Student: The target is the lactose-specific EIIA component of the bacterial PTS sugar-uptake system. The starting binder is a 92-residue minibinder. How does it sit?
Target sequence: MKKEDVCMLGFEIVAYAGDARSALLDALSKAKEGHFEEAQELIAEAQENIKNAHKTQTDMLAKEASGDDIEMSFIMIHGQDHLMTTLLLKDLVEHIIYLYKKG
Starting binder: GKAEALAKAEKYIAEAIEVINEIIAESDDPATIDQSITLRALLGLGKYGKNGQKYVNLIKRVARRPGQEKKPLHIKLDALADKVEAEVAKMQ

This is the structural model for those sequences.
Amino acid sequence: MKKEDVCMLGFEIVAYAGDARSALLDALSKAKEGHFEEAQELIAEAQENIKNAHKTQTDMLAKEASGDDIEMSFIMIHGQDHLMTTLLLKDLVEHIIYLYKKG
Amino acid sequence: GKAEALAKAEKYIAEAIEVINEIIAESDDPATIDQSITLRALLGLGKYGKNGQKYVNLIKRVARRPGQEKKPLHIKLDALADKVEAEVAKMQ
């Protein structure tokens, strides 16, 4: 898999994870205002974006495991850091919303 | 021919990069800024052969980013993406 294609996939991961991150932060704002249904809709939107980013990562891992020579790019590394930090944010958001509901 | 279409696509991509620079400088959305910087780096690779439509799709994704798509710079970027798409179609 050549560098240009890896960079394009890396950008897709950055975009999907970034959209998920934005939706998760918006969900926190809605939950802080007591708009919990809107928060849950935004979390669902974020989860769909995470699913797409994660599928791309999983497909690349499968290609590497099957012996495909995958060139690395800094854009792909940036995609990985965005996906991982967004996954952590998703876990925290659910805990924070639980706290908002109790308060 | 195909050479003329490629030259026009490259011209519109150069114009799109200038709009992307303005988005980076003016946007108040961190995700838009990050995606714009990443897109600019990707466009700098300059390999628009059979992948031209893939580049168009990436430009449109930034231009049409939810919550940003009605901003003047994003509308301008989307219009430039349409111009690139028209030229890329002539190369198919």

Tutor: Everything said here about structure and binding comes from computer prediction; nothing has been measured at the bench. In the model, binder helices 2 and 3 and nearby loops lie against target helices. The middle is greasy: binder T38, L39, L42, L58 and V62 all meet target F11, and L42 and L45 also reach target C7. Around this sit polar contacts. Binder D34 hydrogen-bonds target H78 and H82, N51 and Y55 hydrogen-bond target E4, Q35 hydrogen-bonds target D19, and R61 and R65 form salt bridges with D19.

Student: Take L58→V first. L58 rests on target F11. What does trimming it do?

Tutor: Predicted affinity is higher, and the variant becomes the incumbent. V58 still touches F11. Elsewhere, binder K54 gains a salt bridge with target D5 and R61 now reaches F11, while L39 leaves F11 and N51 leaves M8. The smaller side chain may let its neighbours resettle, but the contacts don't settle the matter.

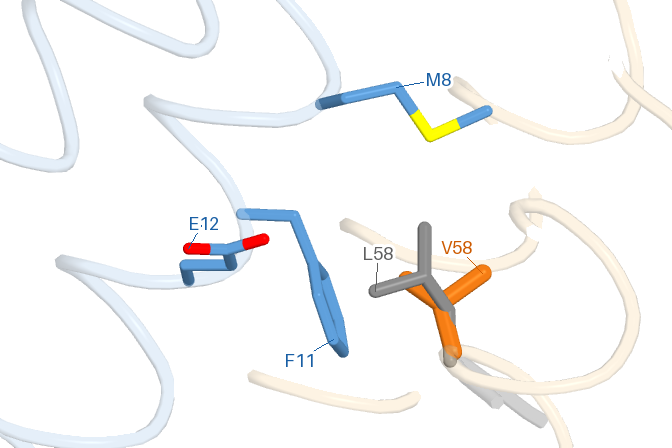
Close-up of L58→V (old side chain gray, new one orange) beside target residues M8, F11 and E12 in blue. Dashes in these pictures mark polar contacts in a single prediction; some don't hold up in repeat predictions, and the text doesn't count them.

Student: Next, D29→A/L42→Y/L45→I/V58→Y. D29 is only marginally near target S22, L42 covers C7, M8 and F11, L45 covers E4 and C7, and V58 meets F11.

Tutor: This variant is predicted to weaken binding by a wide margin, so the incumbent stays. The model finds no reliable placement for it, so there are no new contacts to read. Two bulky tyrosines may crowd a snug greasy surface, but four mutations arrive together and none can be blamed alone.

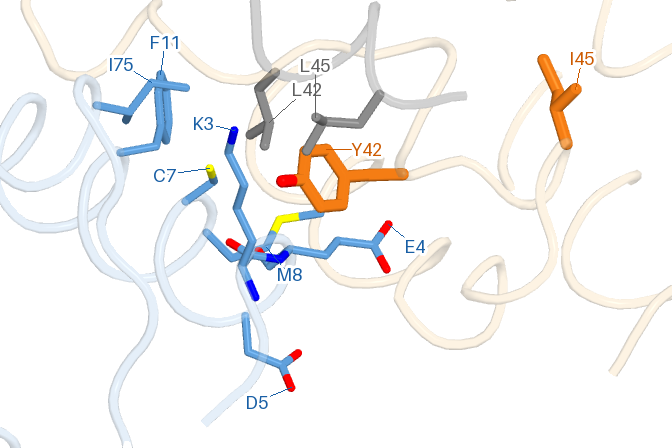
Close-up of L42→Y and L45→I, laid onto the earlier design's pose, near target C7, M8, F11 and I75.

Student: And D29→P/L45→I/K47→A/K54→Q? K47 lies against target E4, while K54 pairs with D5 and rests on M8. D29 and L45 are as before.

Tutor: The modelled interface deteriorates badly, and the incumbent is kept. Again no dependable pose emerges. Two lysines near acidic target residues are lost, which plausibly hurts, though the proline and isoleucine are equally open to suspicion.

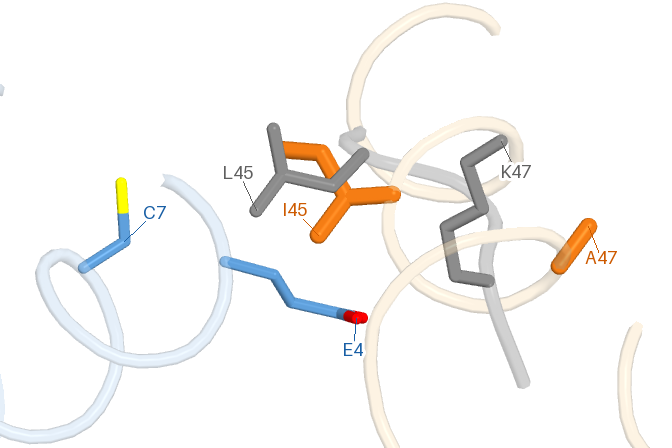
Close-up of L45→I and K47→A, laid onto the earlier design's pose, near target E4 and C7.

Student: Now a single mutation, Q35→R. Q35 touches target A15 and hydrogen-bonds D19.

Tutor: It is predicted to strengthen binding, and R35 is carried forward. The arginine forms a salt bridge with D19, while binder R61 gives up its own bridge to that residue. A positive charge probably suits an acidic partner better than a neutral amide does, and here the mutation stands alone, so the gain belongs to it.

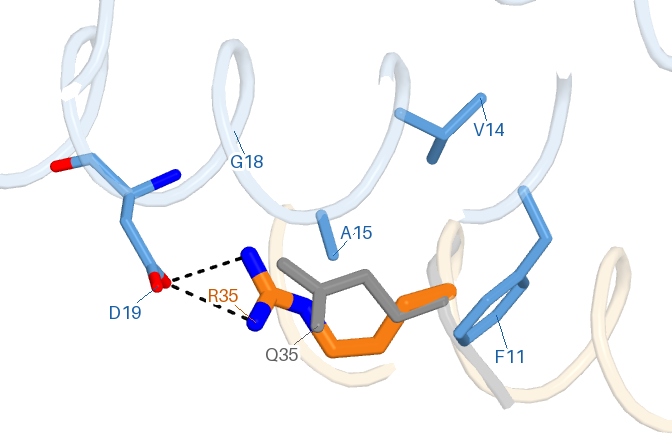
Close-up of Q35→R near target F11, V14, A15, G18 and D19.

Student: What about I75→K in the binder's helix 4? The binder's I75 has no steady contact with the target.

Tutor: Predicted affinity is essentially unchanged, so the incumbent remains. K75 makes no steady contact either, which fits a position away from the interface.

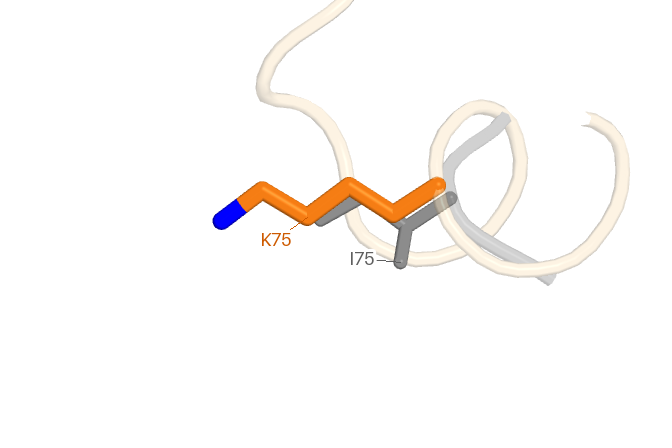
Close-up of the binder mutation I75→K, with no target residue close enough to be drawn.

Student: Consider V58→K/R65→M/P66→K/A86→K. V58 sits on target F11, R65 bridges to D19 and hydrogen-bonds S22, and P66 and A86 have no steady contact.

Tutor: The modelled interface improves, and this variant is the new incumbent. K58 touches M8, F11 and E12 and forms a salt bridge with E12; K66 bridges to E45. M65 and K86 touch nothing steadily. R61 adds a bridge to E12, R35 now meets F11 and A15, and K54 loses its bridge to D5. New positive charges facing target acids are a likely reason, but the four mutations are not separated.

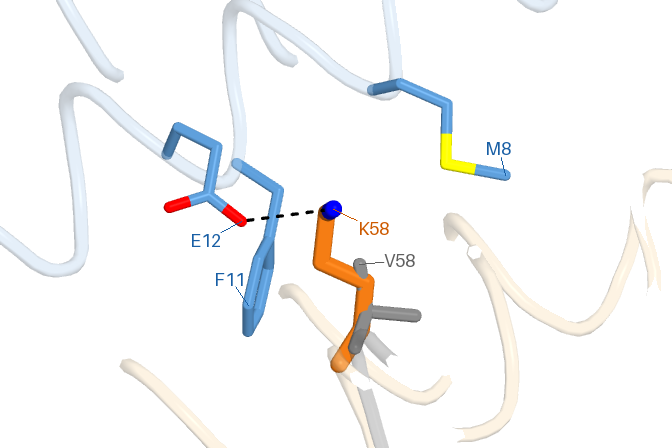
Close-up of V58→K near target M8, F11 and E12.

Student: Then R35→Q/K58→A/R61→Y. R35 touches F11, A15 and G18 and bridges to D19; K58 has the contacts you just gave; R61 touches F11, A15 and Y16 and bridges to E12 and D19.

Tutor: Predicted affinity is much lower, and the incumbent holds. Q35 keeps only a contact with V14, A58 only F11. Y61 lies against F11, A15 and D19 and hydrogen-bonds D19. V62 also leaves F11, and K66 loses E45. Three positive charges vanish from an acidic surface, which probably costs more than one tyrosine hydrogen bond returns.

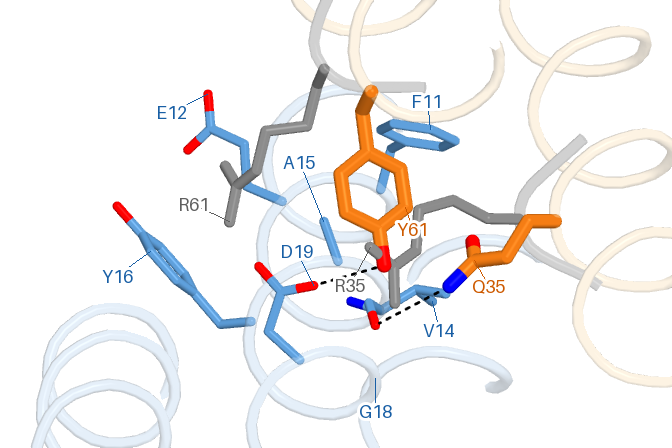
Close-up of R35→Q and R61→Y near target F11, E12, A15, Y16 and D19.

Student: How about R35→Q/L39→Y/K58→R? L39 rests on F11, and R35 and K58 are as in the incumbent.

Tutor: Binding is predicted to be far weaker, and nothing is carried forward. The model reaches no trustworthy pose. R58 keeps the positive charge, so charge at 58 cannot explain the fall; the bulkier, more polar Y39 may fit poorly against F11, but that is not isolated.

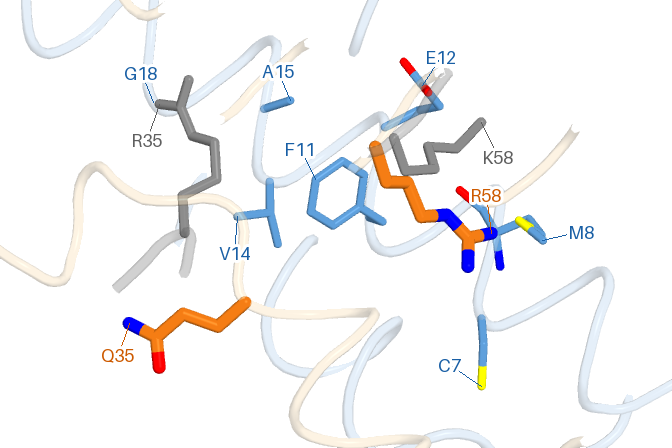
Close-up of R35→Q and K58→R, laid onto the earlier design's pose, near target F11, E12, A15 and G18.

Student: Suppose R35→Q comes alone, giving up the arginine's contacts with F11, A15, G18 and D19.

Tutor: The variant is predicted to weaken binding, so R35 stays in the incumbent. Q35 touches A15 and hydrogen-bonds D19, and R61 loses its bridge to E12. This mirrors the earlier single swap: the charged side chain seems to serve better beside D19 than the neutral one.

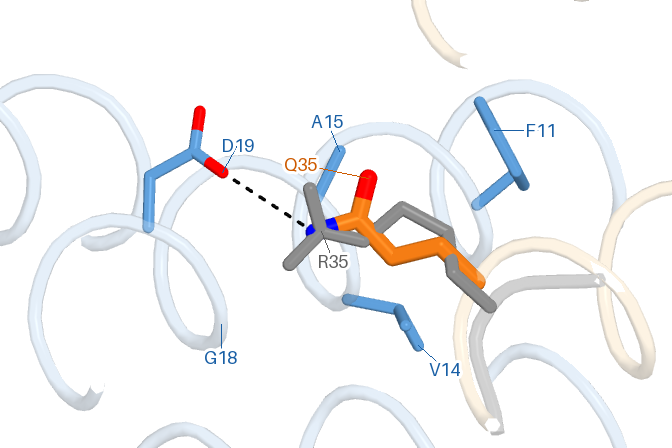
Close-up of R35→Q alone near target F11, V14, A15, G18 and D19.

Student: Now R35→I/K54→E/Y55→F/K66→F. K54 rests on M8, Y55 touches E4 and M8 and hydrogen-bonds E4, and K66 bridges to E45.

Tutor: The modelled interface deteriorates sharply, and the incumbent is unchanged. I35 meets F11, V14 and A15 but has no bridge to D19. E54 still rests on M8, F55 keeps only M8, and F66 just grazes D26. Lost charge pairing and the lost tyrosine hydrogen bond are likely costs, though their shares are unknown.

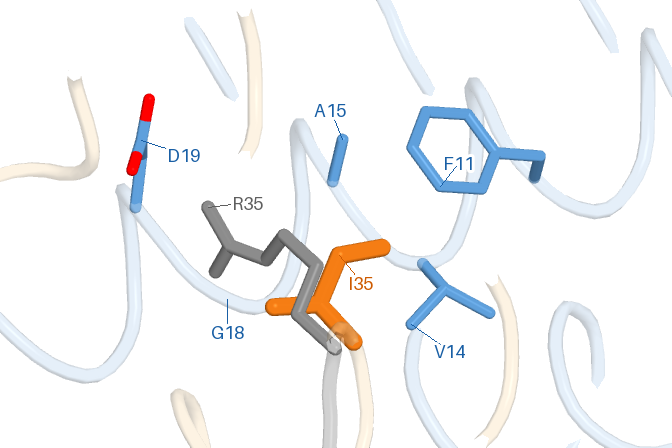
Close-up of R35→I near target F11, V14, A15, G18 and D19.

Student: L39→I/K58→R/R61→G is next. L39 meets F11, K58 pairs with E12, and R61 pairs with both E12 and D19.

Tutor: Predicted affinity falls a long way, and the incumbent survives. No pose is reliable enough to interpret. Glycine cannot replace R61's charge or reach, which may matter, but the other two mutations could also contribute.

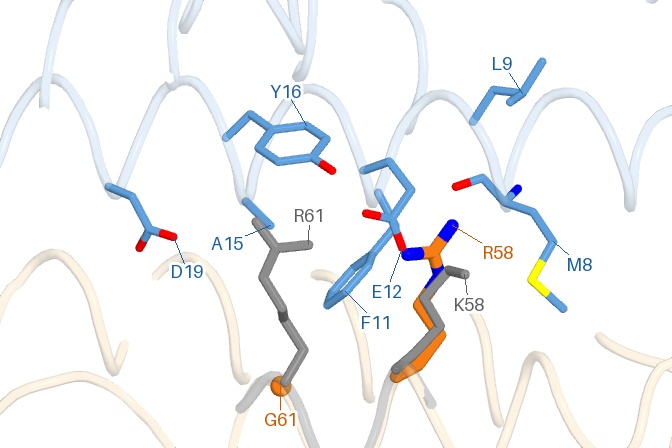
Close-up of K58→R and R61→G, laid onto the earlier design's pose, near target F11, E12, A15, Y16 and D19.

Student: And R35→Q/R61→H/D78→E? The two arginines have their usual contacts, and the binder's D78 has no steady one.

Tutor: It is predicted to bind less well, so the incumbent is retained. Q35 and H61 each touch A15 and hydrogen-bond D19, E78 touches nothing steadily, and T38 gains target I75. Hydrogen bonds seem a poor substitute for the arginines' salt bridges. R35→Q already weakens predicted binding alone, so the share owed to H61 is unclear.

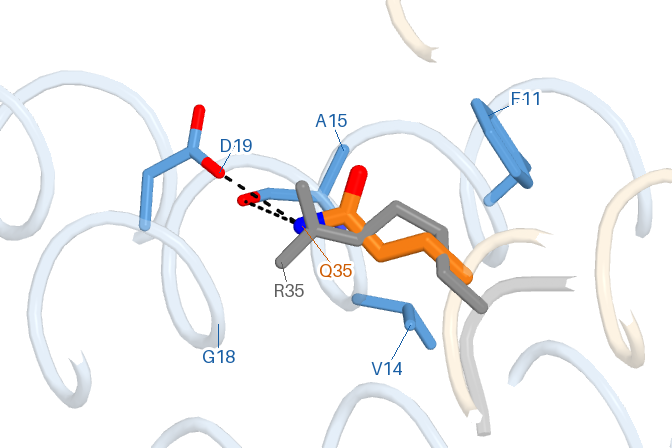
Close-up of R35→Q, from the variant that also carries R61→H and D78→E, near target F11, V14, A15, G18 and D19.

Student: Try L45→Q/N51→Q/D78→E. L45 covers E4 and C7, N51 hydrogen-bonds E4, and D78 is still without a steady contact.

Tutor: Predicted affinity is higher, and this variant takes over as the incumbent. Q51 hydrogen-bonds both E4 and D5, Q45 is only marginally near C7, and E78 has no steady contact. The longer amide at 51 may reach an extra acidic partner, but the gain belongs to the set, not to any one mutation.

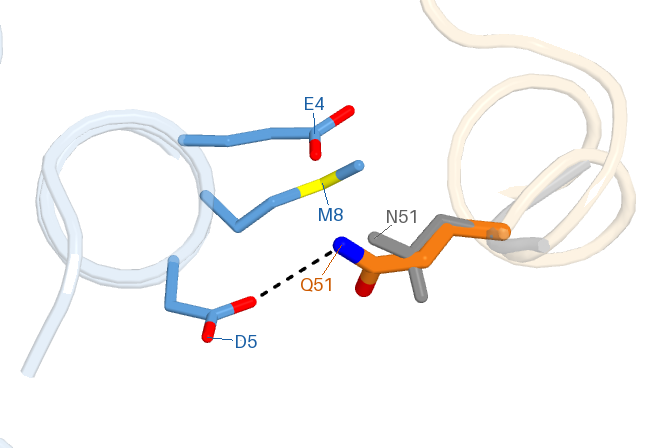
Close-up of N51→Q near target E4, D5 and M8.

Student: T38→I/A41→D/K54→E, then. T38 touches F11 and V14, A41 rests on target I75, and K54 on M8.

Tutor: Binding is predicted to weaken greatly; the incumbent stands. I38 actually touches more, meeting F11, V14, I75 and H78. D41 is barely near I75, E54 stays on M8, R35 leaves G18, and Q51 loses E4. So extra greasy contact does not guarantee a better result. A charged aspartate beside a greasy isoleucine is a plausible fault.

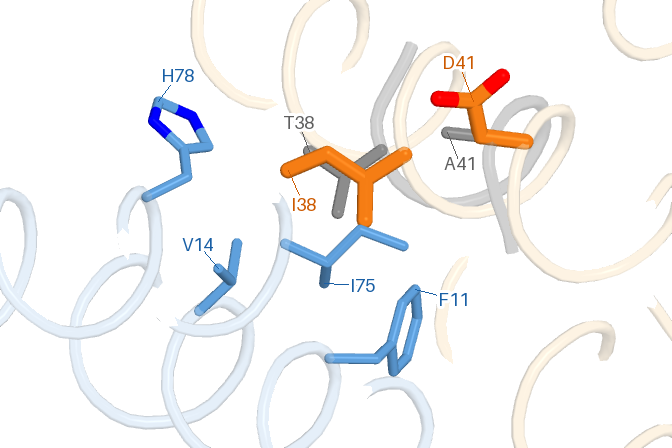
Close-up of T38→I and A41→D near target F11, V14, I75 and H78.

Student: What of Q45→N/K47→I/K58→D? Q45 and K47 are only marginally near C7 and E4, while K58 touches M8, F11 and E12 and bridges to E12.

Tutor: The result is a large predicted loss, and the incumbent is not replaced. N45 and I47 have no steady contact, and D58 keeps only F11. R35 gains a hydrogen bond to A15's backbone but leaves G18; T38 and L42 shift towards H78 and I75. Putting a negative charge near E12 probably invites repulsion, though the mutations come as a group.

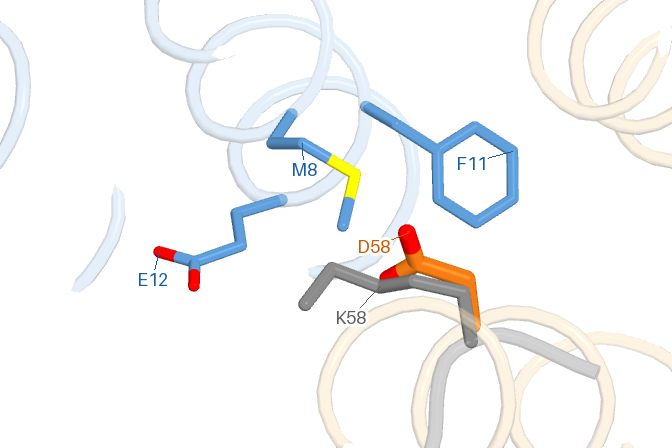
Close-up of K58→D near target M8, F11 and E12.

Student: R35→L/L42→V/K58→Q/R61→K changes four contact residues. L42 covers C7, M8 and F11, and the other three hold their salt bridges to E12 and D19.

Tutor: The modelled interface is much worse, and the incumbent stays. L35 meets F11, V14 and A15, V42 meets F11 and I75, and Q58 only F11. K61 touches F11 and A15 and keeps D19 but not E12. Q51 also loses E4, and V62 loses F11. Fewer charge pairs with the target's acids likely contribute.

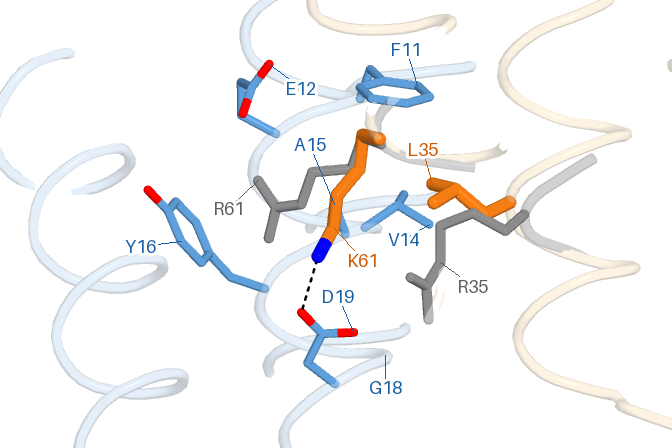
Close-up of R35→L and R61→K near target F11, E12, V14, A15 and D19.

Student: Next is R35→Y/L42→I/K54→R/Y55→M, at positions touching D19, the C7–F11 surface, M8 and E4.

Tutor: Predicted affinity drops heavily, with no change of incumbent. The model gives no believable pose. Y35 lacks the arginine's positive charge and M55 cannot replace the tyrosine's hydrogen bond, both plausible costs, but not separable ones.

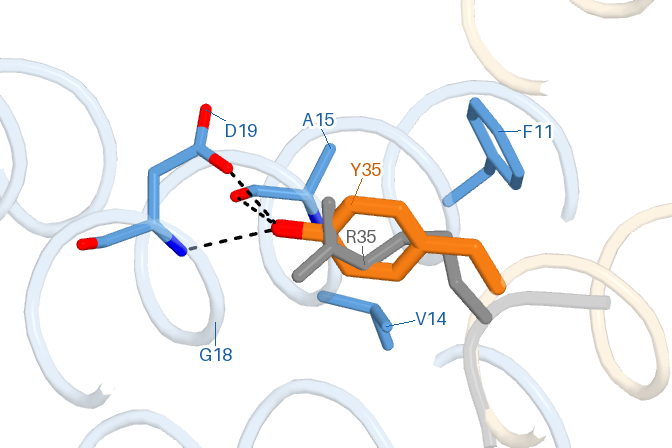
Close-up of R35→Y near target F11, V14, A15, G18 and D19.

Student: And R35→N/T38→E/R61→N, where T38 touches F11 and V14 and the arginines pair with the acids?

Tutor: This too is predicted to weaken binding severely, and the incumbent is kept. No firm pose comes out. Two positive charges disappear and a negative one arrives, a poor match for E12 and D19, although the set cannot be untangled.

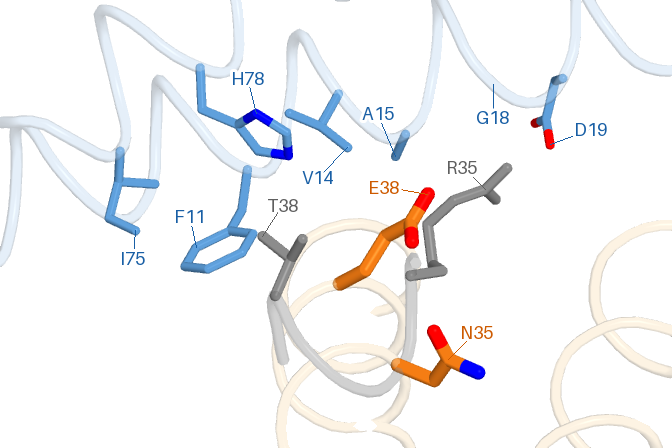
Close-up of R35→N and T38→E near target F11, V14, A15, D19, I75 and H78.

Student: So which design ends up best?

Tutor: The one with Q35→R, L45→Q, N51→Q, L58→K, R65→M, P66→K, D78→E and A86→K relative to the start. Its predicted affinity is far higher than the starting design's, and its modelled interface is confident.
Best design: GKAEALAKAEKYIAEAIEVINEIIAESDDPATIDRSITLRALLGQGKYGKQGQKYVNKIKRVARMKGQEKKPLHIKLEALADKVEKEVAKMQ

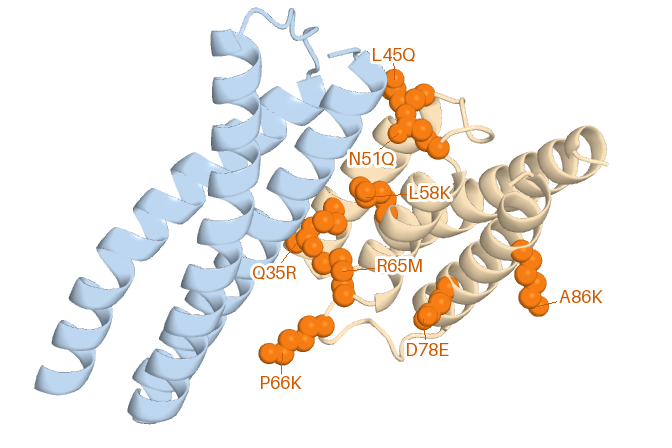
The whole final complex, target pale blue and binder pale orange, with side chains that differ from the start as orange spheres.

Student: What does this target want from a binder?

Tutor: The predictions favor positive charge facing its acids. Position 35 is the clearest case: arginine beats glutamine in both single swaps, and every variant that replaces it loses. R61, bridging E12 and D19, also looks worth keeping, since every variant that changes it loses, but always in company. At 58, valine beats leucine on its own. Lysine arrives in a winning group, and alanine, arginine, aspartate and glutamine all appear in losing ones, so positive charge alone isn't enough there.

For the core, keep modest greasy residues at 39 and 42 against F11, with small T38 and A41 beside them; the changes tried there all sit in losing groups. At the E4 and D5 edge, Y55 and a glutamine at 51 supply hydrogen bonds, and K54 is best left alone. K66, facing E45, is promising but unisolated. D34, paired with H78 and H82, is never varied, so its value is untested.

Avoid negative charge near E12, swapping the arginines for neutral residues, and judging a design by how much it touches. Position 75 on the binder appears free to vary, at least to lysine.